# Design review: a minibinder against glutaredoxin

Target, glutaredoxin: MLKLYTKSNCPNCLQLKNVLSNHSISFEIIEDEKELMRVGSKSRIMSAPILEINEKYYSYQDFNNFIEIFSQILLKNSK

Starting binder: NNGPGGESELEIAIKLSLLRSMLNFLKRFVKKVTSPSDLRDIAQGARMHRNFLRRLRRKATPEQQAEADELLRMARDILEEVAAQ

This is the structural model for those sequences.
């Protein structure tokens, strides 16, 4: 299950929410600053958004990883 | 047609679709923001998308290269819009 940790006033968060929705990628949005800080401390990612999949965490700056992850999910769903 | 250990045509098409969606968002958003930090984020995003598109283009079919070139022009236009503000 994909989890997206976000905060308000976050252009990258809005972009990812829009893209995931437009491609019907199932995800849980966690817009909670306490949870963002908890996950950020645990993963050592100090910026929003943070993407979680299978207990692994990725920053927006890991853009190549984001695209590879999203594309593999979509490829799998195409059967 | 893909290279050794390379991406399939379908995988490239999926990535192009994702990049289009990302750039479409930035194109709309750049017209709405005034904050210097938001403009920097948009420019940084557009550059990251451009760099990924350049790499993806090298693996693509001629038809997919035309699509990638369209998206590269979109990224350039976003960067020019940021610079104009």

Every structure and every effect on binding described here is a computed prediction, not a measurement.

## Round 1

The binder takes four replacements: K to E at position 15, M to E at 22, F to Y at 25 and R to H at 55. Its predicted binding is far weaker than that of the starting design, which remains the current lead.

The variant has no reliable placement, so only the old contacts offer clues. Binder K15 forms a salt bridge with target E68, which a glutamate would probably repel. Binder M22 lies against target V19, F63, I67 and F70, a nonpolar setting likely to penalize a charge.

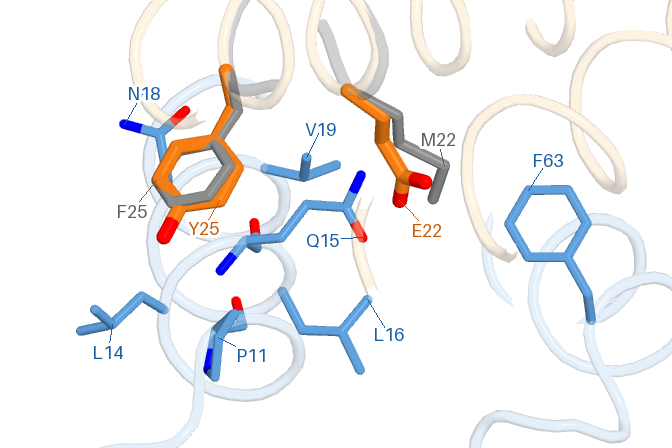
M to E at 22 and F to Y at 25, overlaid on the earlier pose near target Q15 and V19, with old side chains gray, new ones orange and target residues blue. These views use one predicted model apiece and draw its polar contacts as dashes; the text counts only contacts that most of the models share.

## Round 2

D to V at position 38 and H to L at 49 versus the current lead: a large predicted advantage to the lead.

On the binder's second helix, D38 touches target P11, while H49 hydrogen-bonds to target Q15 and rests on target F63. Leucine cannot make that bond, but with no dependable pose for the variant, neither replacement can be singled out.

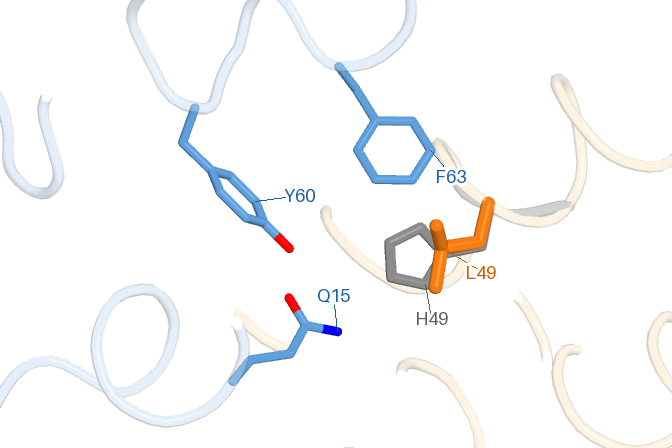
H to L at 49, overlaid on the earlier pose beside target Q15, Y60 and F63.

## Round 3

Here I to V at position 12 and G to S at 45 raise predicted binding, and the variant becomes the current lead.

Binder position 12 has no consistent target contact before or after. Binder G45 only grazes target Y60, whereas serine packs against it and hydrogen-bonds to both target Q15 and Y60. A small hydroxyl linking two polar groups is the likelier source of the gain, although it is not tested alone.

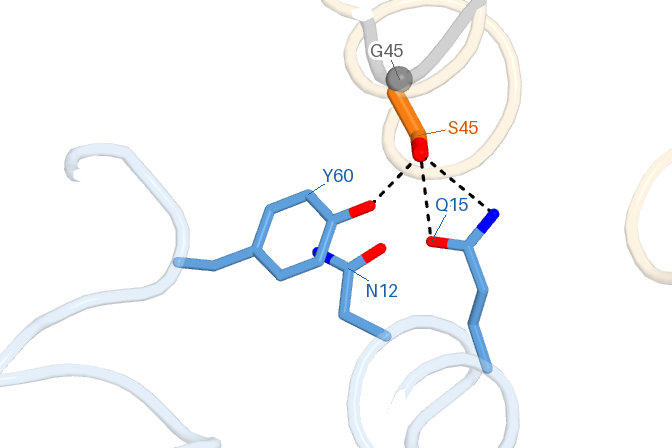
G to S at 45, with target N12, Q15 and Y60.

## Round 4

What L to A at position 18, L to E at 19, F to V at 29 and D to S at 41 do is sharply reduce predicted binding.

In the lead, binder L18 sits among target H23, F70, S71 and L74, binder L19 meets target F63, and binder F29 covers target P11 and L14. No credible complex emerges, plausibly because two hydrophobic side chains shrink and a third becomes charged.

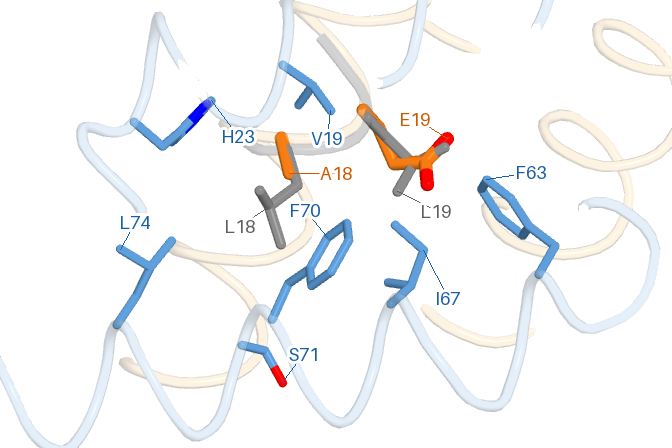
L to A at 18 and L to E at 19, overlaid on the earlier pose near target F63, F70 and L74.

## Round 5

With M to V at position 22, D to Q at 38, H to L at 49 and F to L at 52, binding is expected to be severely compromised.

The variant's pose is uncertain. Short, branched valine may not span target Q15, V19 and F63 as binder M22 does, and leucine offers less surface than binder F52 to target F63 and I67. Binder H49's bond to target Q15 is again given up.

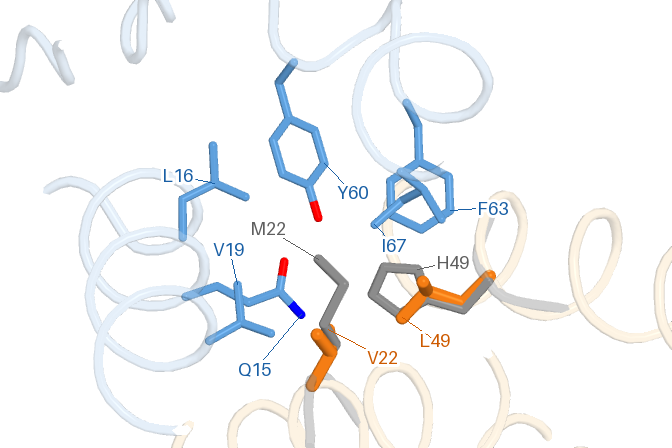
M to V at 22 and H to L at 49, overlaid on the earlier pose near target Q15, V19 and F63.

## Round 6

This variant carries G to N at position 3, E to A at 9, L to A at 23 and M to F at 48, and its predicted binding is stronger than the current lead's. All four replacements carry forward.

Only position 48 holds steady contact, meeting target Y60, Q61 and F63 before and after. A phenyl ring may fit the two aromatic neighbors better than flexible methionine, and the alanines may help by favoring helix. The gain comes even though binder H49 loses its bond to target Q15.

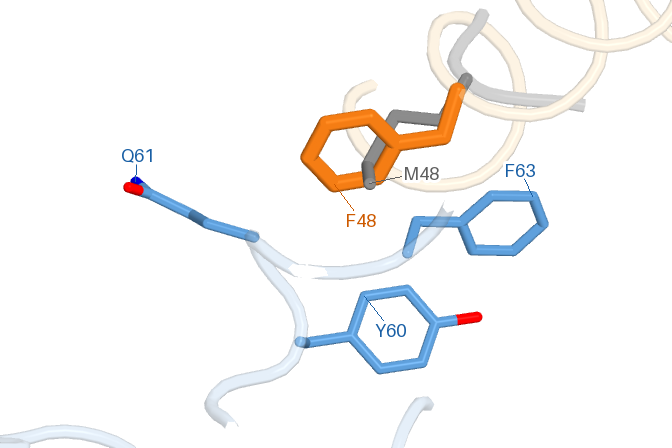
M to F at 48, with target Y60, Q61 and F63.

## Round 7

M to F at position 22, D to N at 38, S to G at 45 and H to T at 49 versus the current lead: the prediction heavily favors the lead.

Glycine removes the hydroxyl through which binder S45 engages target Q15 and Y60. A rigid ring may also fit poorly where binder M22 threads between target Q15, V19, F63 and I67. Both are inferences, as the variant finds no convincing position.

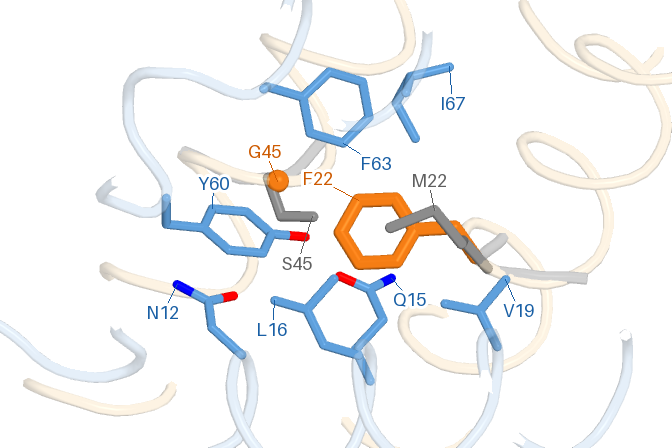
M to F at 22 and S to G at 45, overlaid on the earlier pose near target Q15, Y60 and F63.

## Round 8

Here L to S at position 10, L to F at 18, S to I at 45 and F to E at 52 greatly lower predicted binding.

The new contacts cannot be read with confidence. Phenylalanine may crowd the space binder L18 fills beside target F70 and L74. Isoleucine cannot reproduce binder S45's hydrogen bonds, and glutamate would bring charge to the nonpolar patch at target F63 and I67.

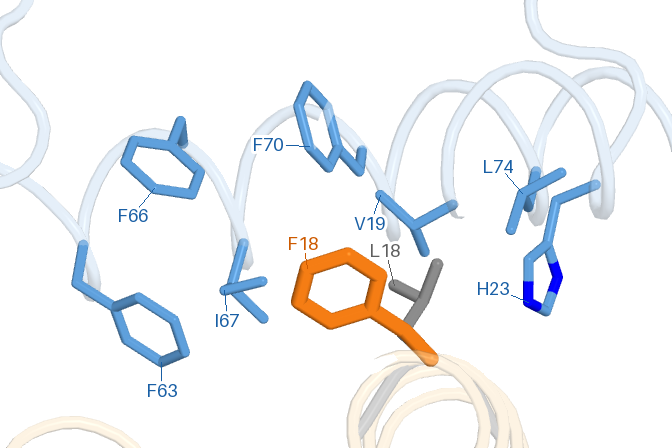
L to F at 18, overlaid on the earlier pose near target H23, F70 and L74.

## Round 9

The effect of N to G at position 3, A to E at 9, S to G at 45 and F to M at 48 is a steep drop in predicted binding.

All four restore starting residues. Binder M48 keeps the same partners, but binder G45 loses the bonds to target Q15 and Y60, and binder M22's backbone bond to target Q15 also disappears. Positions 3 and 9 make no steady contact, which points toward binder S45, F48 or both as the valuable residues.

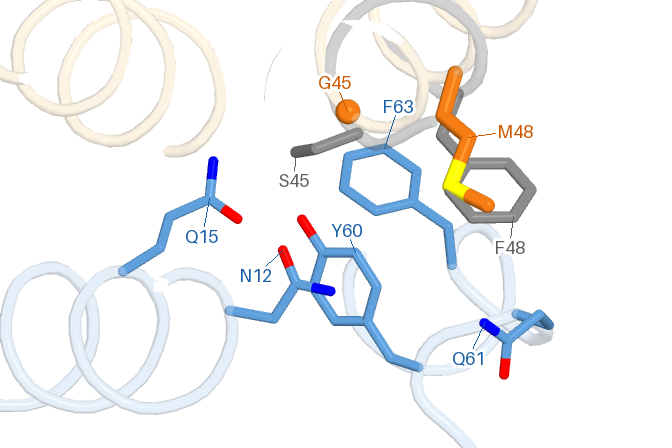
F to M at 48 and S to G at 45, with target Q15, Y60, Q61 and F63.

## Round 10

With E to R at position 11, M to Q at 22, D to N at 38 and H to T at 49, binding is expected to suffer, so the lead stands.

Binder Q22 hydrogen-bonds to target Q15 and Y60 but gives up methionine's packing against target V19 and I67. Binder N38 adds a bond to target N9, binder R11 still meets target L75, and binder T49 only brushes target F63. The new polar contacts apparently do not repay the lost hydrophobic ones.

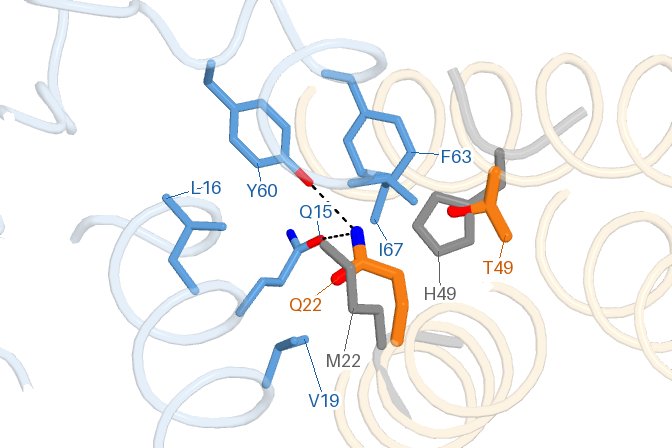
M to Q at 22 and H to T at 49, with target Q15, V19, Y60 and F63.

## Round 11

The variant assessed has K to T at position 15, S to Y at 21, F to H at 48 and R to Y at 55, and its computed binding is far weaker than the current lead's.

Threonine cannot keep binder K15's salt bridge to target E68, and binder R55's bond to target N64 is put at risk. Tyrosine may be too bulky where binder S21 meets target H23, and histidine makes position 48 more polar. No trustworthy pose is available to separate these possibilities.

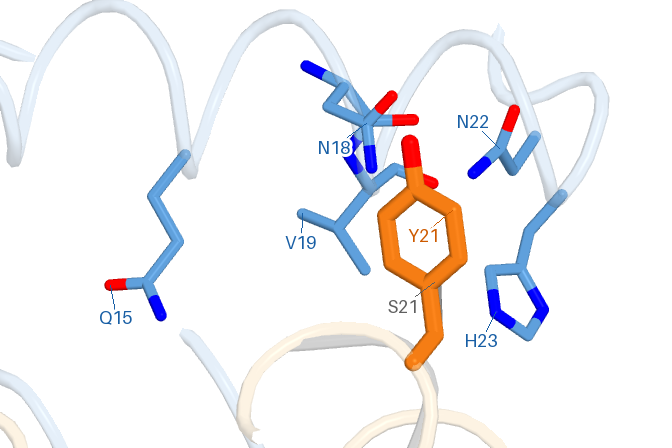
S to Y at 21, overlaid on the earlier pose near target V19, N22 and H23.

## Round 12

L to M at position 10, L to S at 18, F to T at 25 and L to H at 26 versus the current lead: the lead wins by a wide predicted margin.

Binder M10 retains target L75, binder T25 gains a hydrogen bond to target N18, and binder H26 bonds to target N12 and Q15. Binder S18, however, only skims the surface, losing leucine's packing against target H23, F70, S71 and L74. That loss probably outweighs the added bonds.

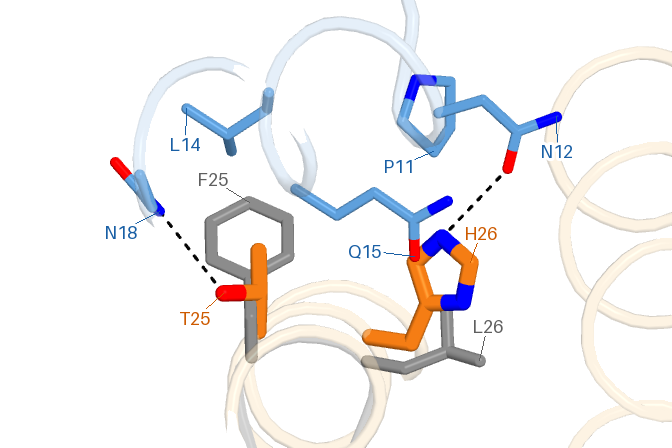
F to T at 25 and L to H at 26, with target N12, L14, Q15 and N18.

## Round 13

Here D to T at position 41 and F to V at 48 lower predicted binding drastically.

Binder D41 scarcely reaches target P11 and N12, whereas binder F48 lies against target Y60, Q61 and F63. Valine is shorter and less suited to a helix, making it the likelier cause, though the variant cannot be placed reliably.

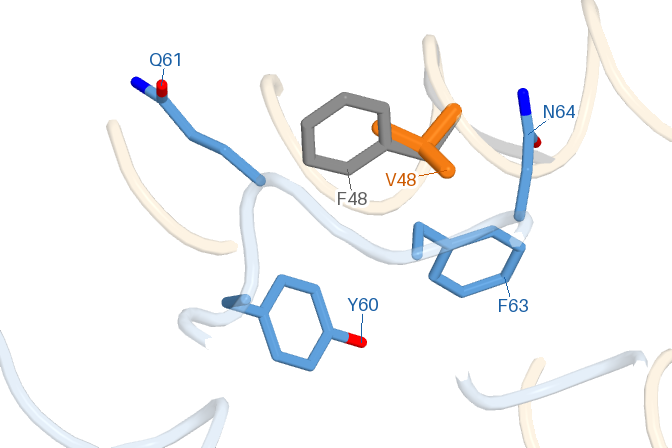
F to V at 48, overlaid on the earlier pose near target Y60, Q61 and F63.

## Round 14

What L to Q at position 26 and F to N at 48 do is greatly reduce modelled binding.

Binder Q26 stays against target Q15 and adds a hydrogen bond, although binder M22 loses its backbone bond to that residue. Binder N48 keeps only target F63, releasing Y60 and Q61. This again suggests that position 48 needs a large nonpolar side chain.

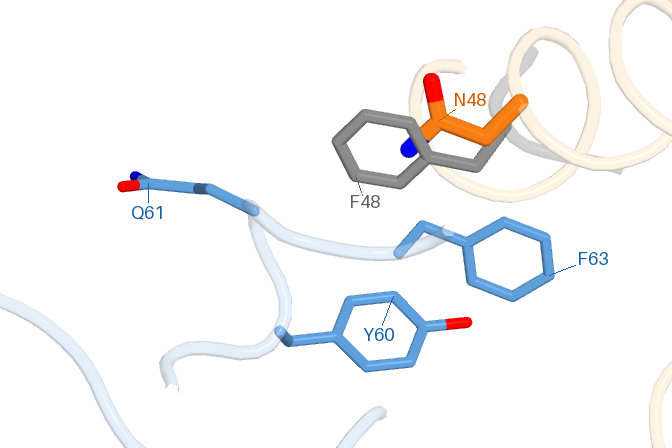
F to N at 48, with target Y60, Q61 and F63.

## Round 15

Given E to I at position 11, M to H at 22, F to L at 25 and D to E at 41, binding is predicted to be badly impaired.

No well-defined complex results. Histidine is more polar and less adaptable than binder M22 beside target V19, F63 and I67. Leucine may also cover less of target L14, Q15 and N18 than binder F25 does.

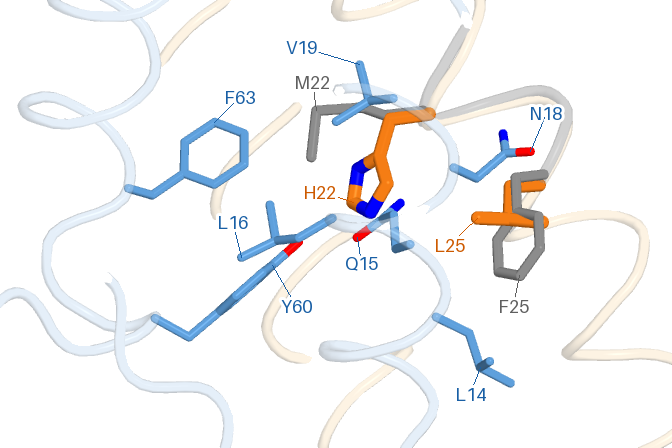
M to H at 22 and F to L at 25, overlaid on the earlier pose near target L14, Q15 and V19.

## Round 16

This variant combines L to E at position 10, L to S at 26, K to R at 27 and H to T at 49, and its predicted binding is stronger than the current lead's. All four are kept.

Binder E10 still lies against target L75 and adds a hydrogen bond to target S78. Binder S26 trades packing for a bond to target Q15, though histidine and glutamine also bond there in losing variants. Binder position 27 makes no lasting contact, and binder T49 eases away from target F63. Adding polar contacts while keeping the central hydrophobic residues may explain the gain.

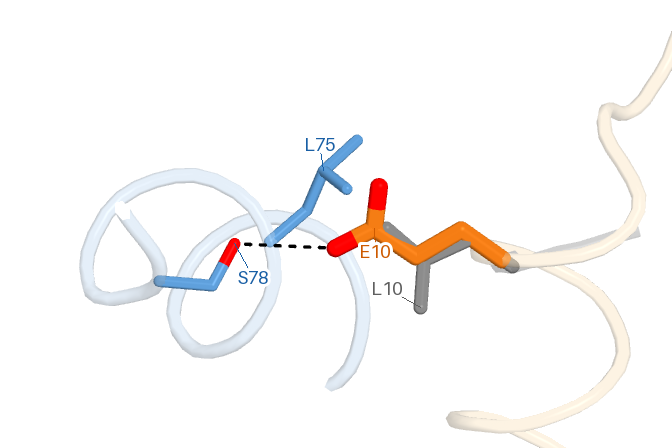
L to E at 10, with target L75 and S78.

## What the predictions favor

The best design is the round 16 variant, which accumulates the replacements from rounds 3, 6 and 16 and is predicted to bind far better than the start, with a confidently modelled interface.

Final binder: NNNPGGESAEEVAIKLSLLRSMANFSRRFVKKVTSPSDLRDIAQSARFTRNFLRRLRRKATPEQQAEADELLRMARDILEEVAAQ

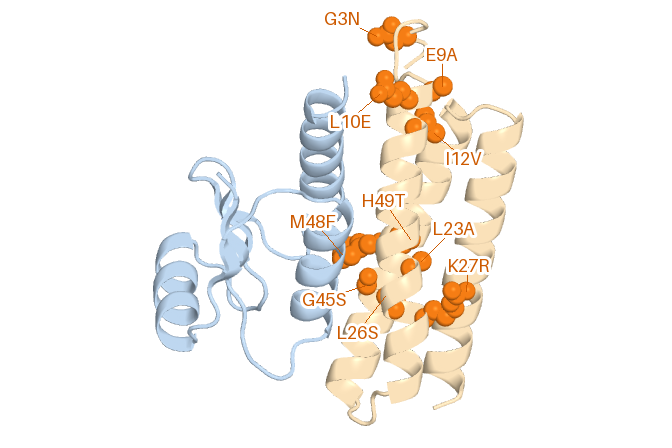
The final complex, with the target pale blue, the binder pale orange and side chains that differ from the start as orange spheres.

On the binder's first helix, the predictions favor a hydrophobic stripe: I14 and L18 against the target surface around S71 and L74, L19 and a flexible M22 against target F63, and aromatic F25 and F29 over target L14. On the second helix, they favor phenylalanines at 48 and 52, which together cover target Y60, F63 and I67.

Polar residues appear to help when they supplement this packing. The best design uses small serines at binder positions 26 and 45 to engage target Q15, with S45 also reaching target Y60. At the edges, binder K15 pairs with target E68, binder E10 with target S78 and binder R55 with target N64. Histidine at binder position 49 is dispensable in this design.

The predictions disfavor variants that shrink or enlarge binder L18, replace M22 or S45, put smaller or polar residues at 48, or place glutamate at 15, 19, 22 or 52. Every round changes several residues, so these preferences are inferred from combinations. The recurring pattern is that variants trading central hydrophobic packing for extra hydrogen bonds are predicted to bind less well.